A protein surface that mixes charges, exposed backbone and small nonpolar patches poses a problem of matching: a binder must cover the nonpolar parts while offering partners to the polar groups it takes out of water. The target here, desulfoferrodoxin, presents such a site, built mostly of loops in which glutamates and histidines lie near an arginine and a few hydrophobic side chains.

The target sequence is: MRSKIAFFRCEVCGNLVELINNGGGELVCCGKPMVKLDPNTFDASTEKHVPAAERKDGKIYVTVGSVEHPMTEEHYIEWIAVVSDDGIERIELSPGNEPKAVFRDRNNVDVYAYCNLHGLWKSSLE

The starting binder is a nanobody with the sequence: QVQLVETGGGLVQPGGSLRLSCTASGFKFYYYYMNWVRQAPGKGLEWLSLISRFGRRTSYADSVKGRFTISRDNAKNTLYLQMNSLQPDDTAVYFCARHRPDGPAGSVEALDHWGQGTQVTVSS

This is the structural model for those sequences.
């Protein structure tokens, strides 16, 4: 079983990394420890940020969130990802896109969304 | 308490350059888009530029595009404005301002906290 994926951010330059295998070491960027992103902890609307996922016709349809998130130049969802035992699928979004993506169906997935202003958000789908 | 303090204003000759700084405290600077705005004598507020959280996205008003460069150093909680090719009509008080989440770009109404401003005077 693949370990759960963790995301880290440099608070100086904005590098965002996915830690695929956790070897226990400290990630450093710009001379400072990178900050682990804890999903669902930013003080913002959960209805607009927590990904809403459903299975349909052999696929996973994700909308961010149950109330649709803005997709403006200033405030948008940068990407949506589905993580399973088999790996990760990540779809990048741009301002003007709908805050939606479609993924291959997998059992027991974690679904992530990343907001440019409000950080990392997560839900799960069995 | 959010604080924004501008420095670096002064008197400069036409064609000259000046670099403004804005030091932020009392909030997590890297969470916010930041902006520069100016107010010329007897005029309204003019939005000049914005920069995203980590500097990857910037935008400028047409009046300053190509002459002014916005930047930030999140390690120092500091916003900058490099102003080149200054002309007399660039004379104004320049303000650093924090972008309200969900606020539209290019609008002073999107700005929720302001510095006190620093005077720039361009005169021969």
């Amino acid at each position: 079983m693949r370990s759960k994926i963790a995301f880290f951010r440099c608070e100086v330059c904005g590098n965002l990394v996915e830690l695929i295998n956790n070897g226990g070491g400290e990630l450093v960027c710009c001379g400072k420890p990178m900050v682990k992103l804890d999903p669902n902890t930013f003080d913002a609307s959960t209805e607009k940020h927590v990904p809403a996922a459903e299975r349909k016709d052999g696929k996973i349809y994700v909308t961010v969130g149950s109330v649709e998130h803005p997709m403006t130049e200033e405030h948008y969802i940068e990407w949506i990802a589905v993580v399973s035992d088999d790996g990760i699928e990540r779809i990048e979004l741009s301002p003007g896109n709908e805050p939606k993506a479609v993924f291959r169906d997998r059992n027991n997935v974690d679904v992530y969304a990343y907001c440019n202003l409000h950080g990392l958000w997560k839900s799960s789908l069995e | 308490q959010v604080q924004l303090v501008e420095t670096g204003g002064g008197l400069v000759q036409p064609g000259g350059s000046l670099r403004l700084s804005c030091t932020a405290s009392g909030f997590k600077f890297y969470y916010y888009y930041m902006n520069w705005v100016r107010q010329a004598p007897g005029k309204g507020l003019e939005w000049l530029s914005l920069i995203s959280r980590f500097g990857r996205r910037t935008s400028y008003a047409d009046s300053v595009k190509g002459r002014f460069t916005i930047s930030r150093d999140n390690a120092k909680n500091t916003l900058y404005l490099q102003m080149n090719s200054l002309q007399p009509d660039d004379t104004a008080v320049y303000f650093c301002a924090r972008h309200r989440p969900d606020g539209p770009a290019g609008s002073v109404e999107a700005l929720d906290h302001w510095g006190q401003g620093t005077q720039v005077t361009v005169s021969s």

All structures are modeled, so every effect on binding is a prediction and not a measurement. Residues are numbered sequentially along each chain, without an antibody numbering scheme. The binder meets the target mainly through its loops CDR1, CDR2 and CDR3. Each trial alters the running best, which at first is the starting design.

In trial 1, F54N with A105H is predicted to reduce affinity. Beforehand, binder Phe54 in CDR2 lies against target Arg9 and the stretch from Glu11 to Gly14, while the backbone of Ala105 in CDR3 hydrogen-bonds to target Glu74. The variant cannot be placed reliably, so lost ring packing is only a possible cause.

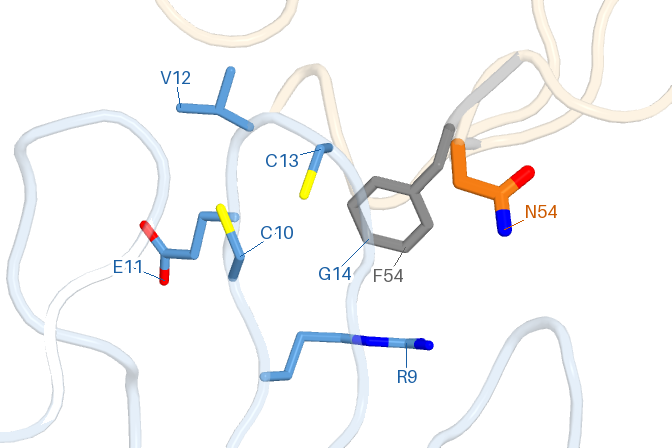
F54N, laid onto the earlier pose near target Arg9 to Gly14, with the old side chain gray, the new one orange and target residues blue. Only one of the repeated predictions is pictured each time, with dashes for its possible hydrogen bonds; a bond that most other predictions lack is treated as absent in the text.

In trial 2, the complex bearing R57H is predicted to be about as tight as that of the running best. Binder Arg57 in CDR2 forms a salt bridge with target Glu73 and rests on Pro95, whereas histidine only grazes Glu73 and Tyr76. That bridge appears dispensable, but with no gain the substitution is not kept.

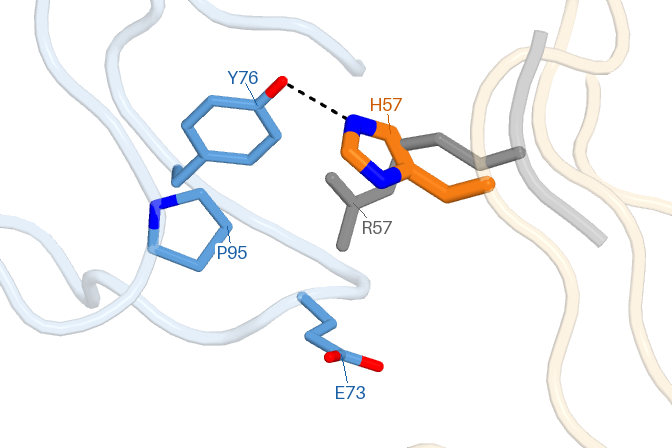
R57H beside target Glu73, Tyr76 and Pro95.

Trial 3 combines Y33I and D102T, and the modeled binding is looser. Binder Tyr33 in CDR1 covers target Glu74 and Leu117 and hydrogen-bonds to Asn116, while Asp102 in CDR3 hydrogen-bonds to target His75. Isoleucine has neither ring nor hydroxyl, but the new arrangement is uncertain and either substitution could be responsible.

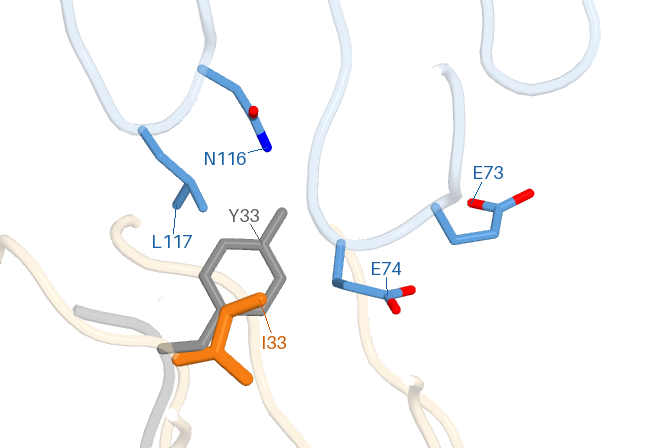
Y33I among target Glu73, Glu74, Asn116 and Leu117.

Swapped into the running best in trial 4, Y31L and F54L are predicted to impair binding. They remove the rings that the binder sets against target Phe42 and the Glu11 to Gly14 stretch, respectively. No dependable pose emerges, though the result suggests that hydrophobic character alone is insufficient at one or both positions.

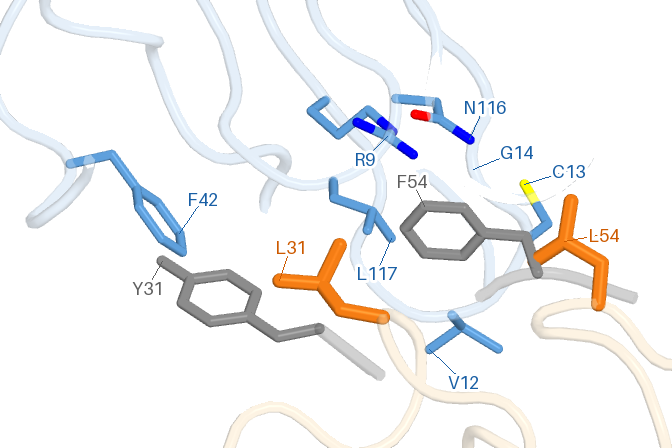
Y31L and F54L near target Arg9, Val12 to Gly14 and Phe42.

Judged against the running best, Y30N in trial 5 confers greatly improved predicted binding. Binder Tyr30 in CDR1 leans on target Glu11 and hydrogen-bonds to it; the shorter asparagine bonds to that residue's backbone instead. Binder Arg53 also gains a hydrogen bond to the backbone of target Leu117. A compact amide may let the loops seat more closely. Y30N is carried forward.

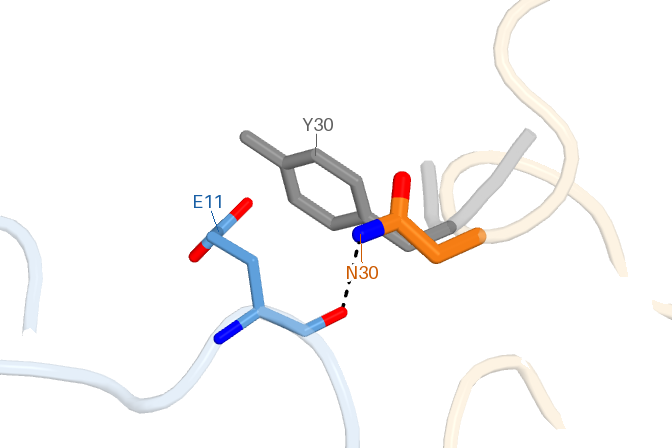
Y30N beside target Glu11.

With F54R and D102N in trial 6, the binder is expected to grip the target far less well. The substitutions replace the Phe54 ring and neutralize the binder's partner for target His75. An arginine near target Arg9 could be repelled, although no trustworthy pose confirms this.

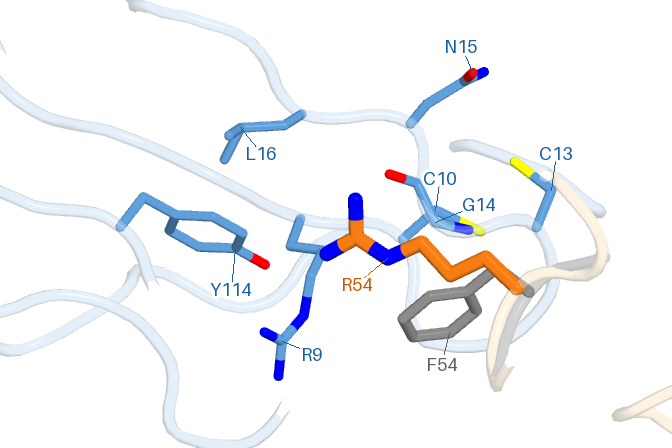
F54R, laid onto the earlier pose near target Arg9, Cys13, Gly14 and Asn15.

In trial 7, R53W with A105Y is predicted to reduce affinity sharply. Binder Arg53 in CDR2 hydrogen-bonds to the backbone of target Asn116 and Leu117, and binder Ala105 just brushes target Glu74. The new rings may be too bulky for these places, but their positions remain unresolved.

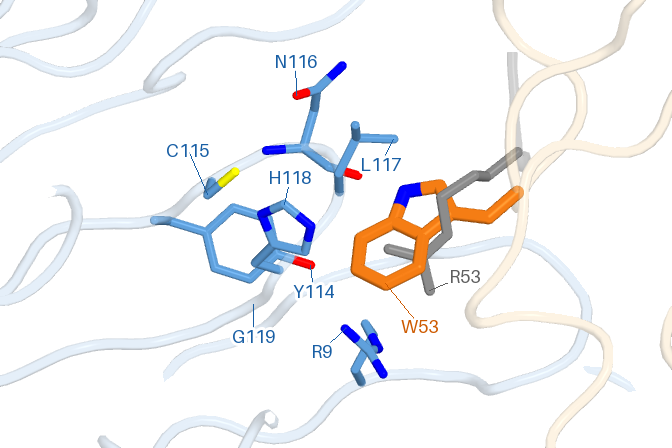
R53W near target Arg9 and Tyr114 to Gly119.

In trial 8, the complex bearing Y31G and F54W is computed to be tighter. Glycine gives up the packing on target Phe42 and scarcely reaches Leu117, while tryptophan covers the same target residues as phenylalanine, plausibly more fully. Binder Lys28 gains a salt bridge to target Glu11, and binder Arg56 a hydrogen bond to the backbone of target Cys13. The credit cannot be divided, and both substitutions are kept.

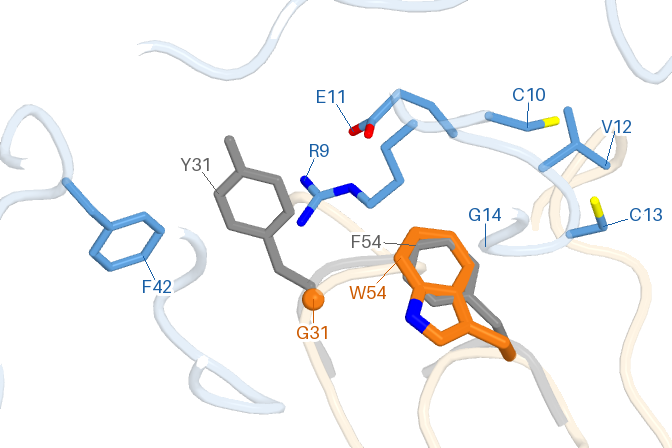
Y31G and F54W with target Arg9 to Gly14 and Phe42.

Trial 9 combines R53N and A110G, and the modeled binding is tighter. Asn53 retains the hydrogen bond to target Asn116 backbone and the contact with Leu117, without holding a positive charge near target Arg9. Binder position 110 in CDR3 has no lasting contact before or after. Relief of repulsion is a reasonable inference, though glycine could act through loop shape.

Elsewhere, binder Lys28 reaches target Phe42, binder Asn30 adds a bond to target Glu11, and binder Arg57 moves from target Glu73 to Glu74. Binder Tyr33 loses its bond to target Asn116, and binder Ala75 leaves target Val12. Both substitutions join the running best.

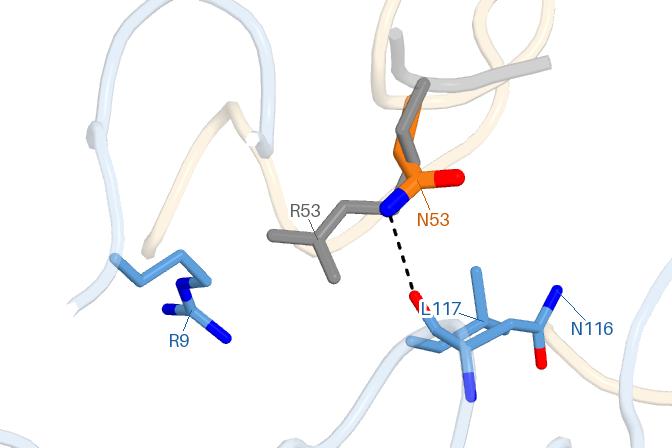
R53N with target Arg9, Asn116 and Leu117.

Swapped into the running best in trial 10, the reversions N53R and W54F are predicted to impair binding. Positive charge returns beside target Arg9, and the ring at 54 shrinks. Binder Arg56 and Arg57 regain salt bridges to target Glu78 and Glu73, but these apparently fail to offset the losses, which include binder Tyr33 packing against target Leu117.

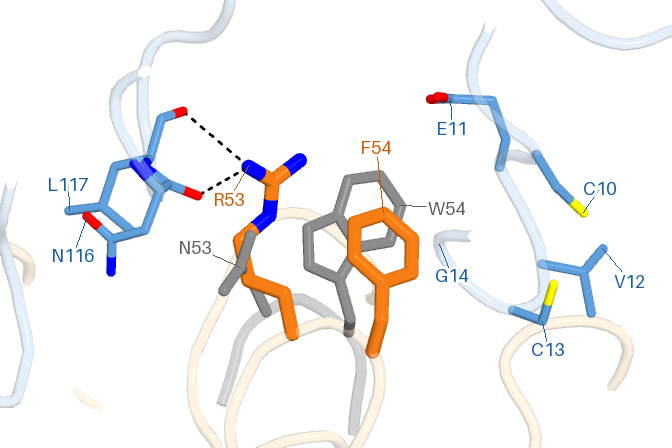
N53R and W54F with target Cys10 to Gly14, Asn116 and Leu117.

Judged against the running best, A105P in trial 11 confers essentially no change in predicted binding. Both small side chains rest against target Glu74, so proline seems to fit without adding anything. Alanine stays.

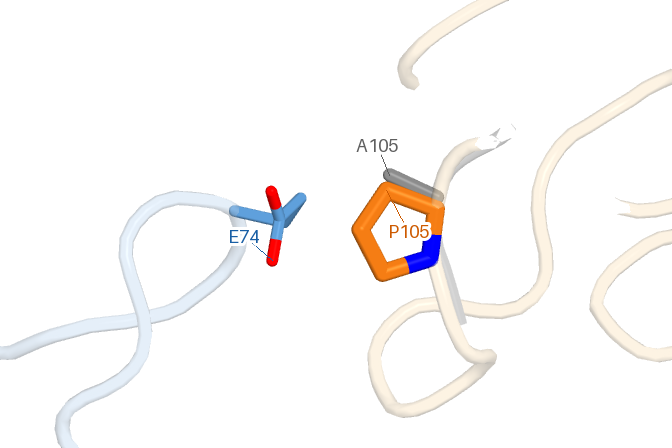
A105P beside target Glu74.

With W54L and R57S in trial 12, the binder is expected to grip much more weakly. It gives up both the broad indole ring and the charge that pairs with target Glu74, and cannot be positioned with confidence. The earlier tolerance of R57H points toward position 54, but does not isolate it.

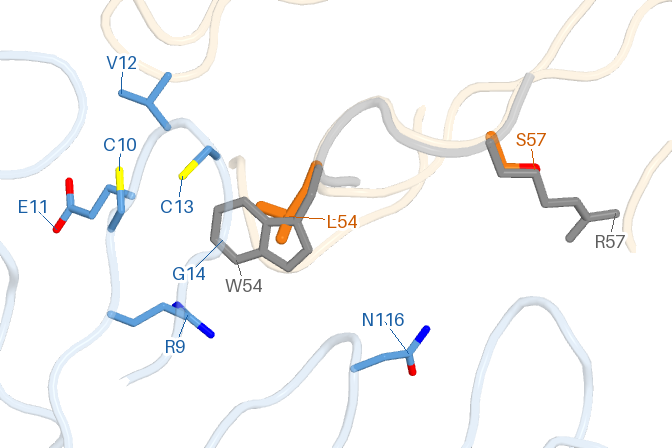
W54L and R57S with target Arg9 to Gly14 and Asn116.

In trial 13, W54M with P101L is predicted to reduce affinity greatly. Methionine keeps contact with target Arg9, Cys13 and Gly14 but loses Glu11 and Val12. Binder Pro101 in CDR3 nestles against target His75, Leu117 and His118, whereas leucine misses Leu117. Flexible chains may fill these surfaces less well than rings do.

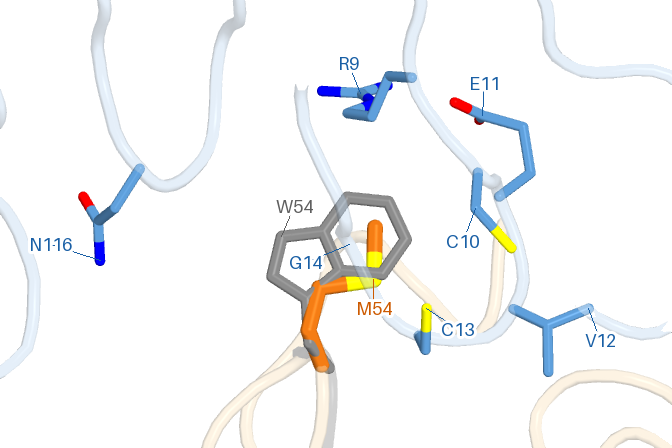
W54M against target Arg9 to Gly14 and Asn116.

In trial 14, the complex bearing G31V and D102S is computed to be about as tight as before. Valine adds packing against target Phe42 and Leu117, but binder Lys28 loses Phe42, perhaps an even exchange. Serine preserves the hydrogen bond to target His75, suggesting that position 102 needs no charge. Neither substitution is kept.

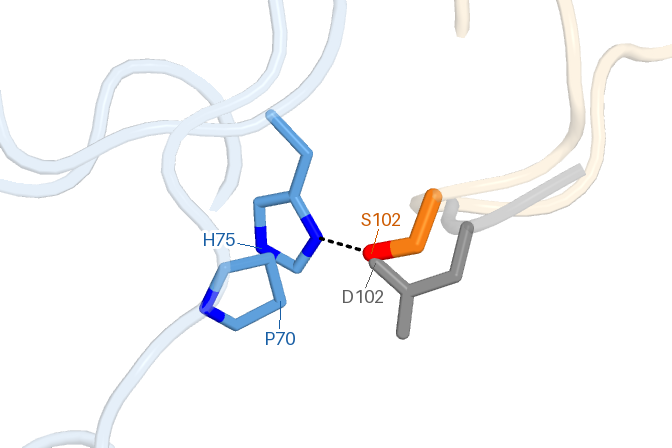
D102S with target Pro70 and His75.

Trial 15 combines Y33N and N53H, and the modeled binding is far looser. Binder Tyr33 now hydrogen-bonds to the backbone of target Glu73 and covers Glu74 and Leu117; asparagine loses the bond and hardly reaches the other residues. His53 reproduces the contacts of Asn53, so the missing ring is the likelier cause, although binder Arg57 also loses its salt bridge.

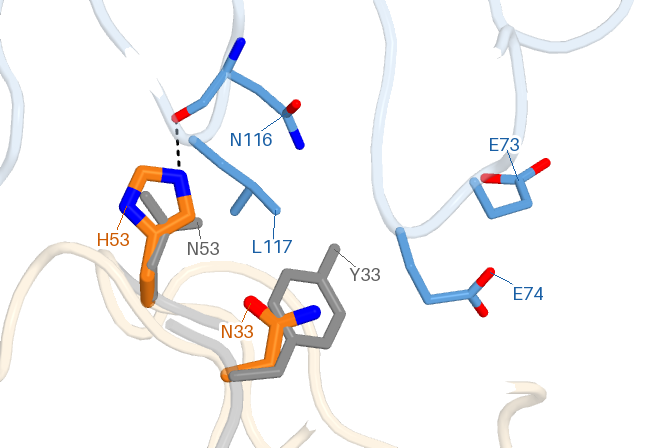
Y33N and N53H among target Glu73, Glu74, Asn116 and Leu117.

Swapped into the running best in trial 16, Y33E and W54Y are predicted to impair binding severely. Binder Glu33 brings negative charge beside target Glu74 and abandons Leu117, while binder Arg57 loses its bridge to Glu74. Tyr54 still covers target Glu11 to Gly14 and hydrogen-bonds to Arg9, so repulsion at position 33 is a plausible explanation.

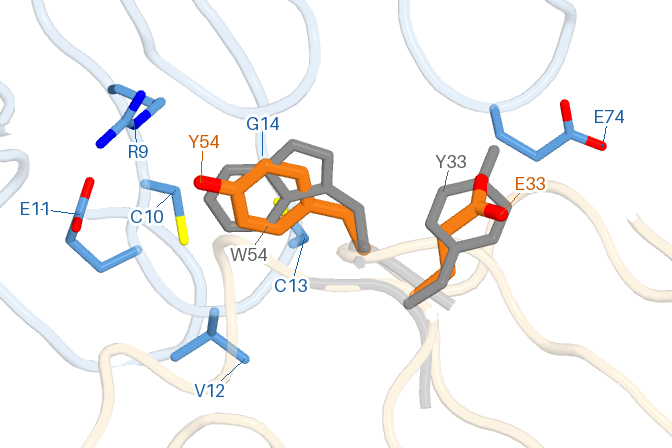
Y33E and W54Y with target Arg9 to Gly14 and Glu74.

Judged against the running best, Y33H with W54Y in trial 17 leaves predicted binding about the same. Histidine keeps a ring against target Glu74 and Leu117 and hydrogen-bonds to the Glu74 backbone, while Tyr54 behaves as in trial 16. Those two variants differ only at position 33, which ties the earlier loss to glutamate. The running best stands.

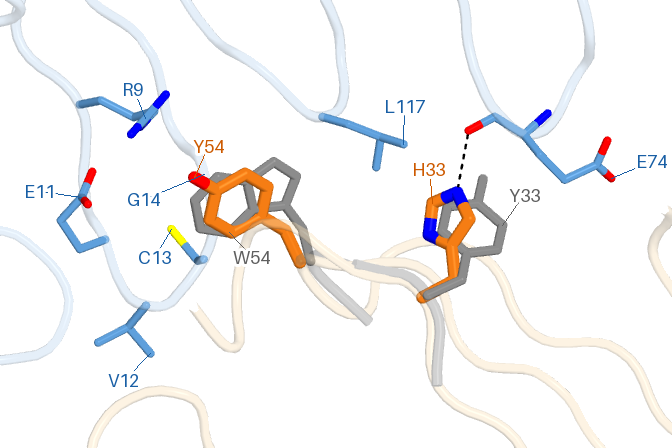
Y33H and W54Y with target Arg9, Glu11 to Gly14, Glu74 and Leu117.

With W54S and P101L in trial 18, the binder is expected to hold the target far more weakly. Serine is presumably too small to span target Glu11 to Gly14 as tryptophan does, and the proline against target His75, Leu117 and His118 is also gone. The model is too uncertain to show any replacement contacts.

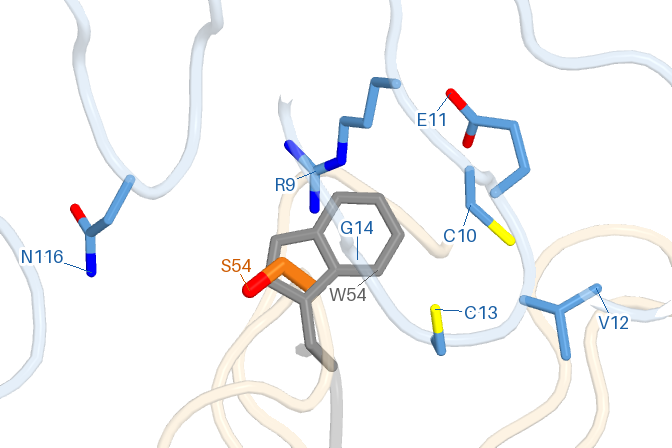
W54S near target Arg9 to Gly14 and Asn116.

The best design overall comes from trial 9 and carries Y30N, Y31G, R53N, F54W and A110G. Its interface is modeled with confidence, and it is predicted to bind far better than the starting design.

Its sequence is: QVQLVETGGGLVQPGGSLRLSCTASGFKFNGYYMNWVRQAPGKGLEWLSLISNWGRRTSYADSVKGRFTISRDNAKNTLYLQMNSLQPDDTAVYFCARHRPDGPAGSVEGLDHWGQGTQVTVSS

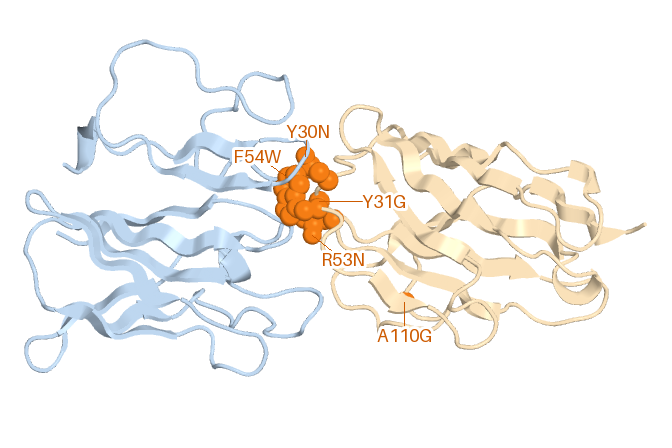
The final complex, with the target pale blue, the binder pale orange and the side chains that differ from the start as orange spheres.

The predictions favor a binder that lays rings on this target and surrounds them with hydrogen bonds, many to the target's backbone. Binder position 54 calls for an aromatic side chain over target Glu11 to Gly14, with tryptophan in the best design and tyrosine a plausible alternative. Position 33 suits a polar ring, tyrosine or histidine, against target Glu74 and Leu117. Asparagine at 30, bonded to target Glu11, is the one gain traced to a single substitution, and neutral asparagine at 53 appears to suit the target's Asn116 backbone near Arg9. In CDR3, the models favor keeping Pro101 and a hydrogen-bonding partner for target His75 at 102, while positions 31, 57 and 105 allow some variation.

The choices to avoid, judging from paired substitutions, are nonaromatic side chains at 33 or 54, leucine at 101, and bulky rings at 53 and 105 together. The predictions also disfavor positive charge beside target Arg9 and, most clearly, negative charge beside target Glu74.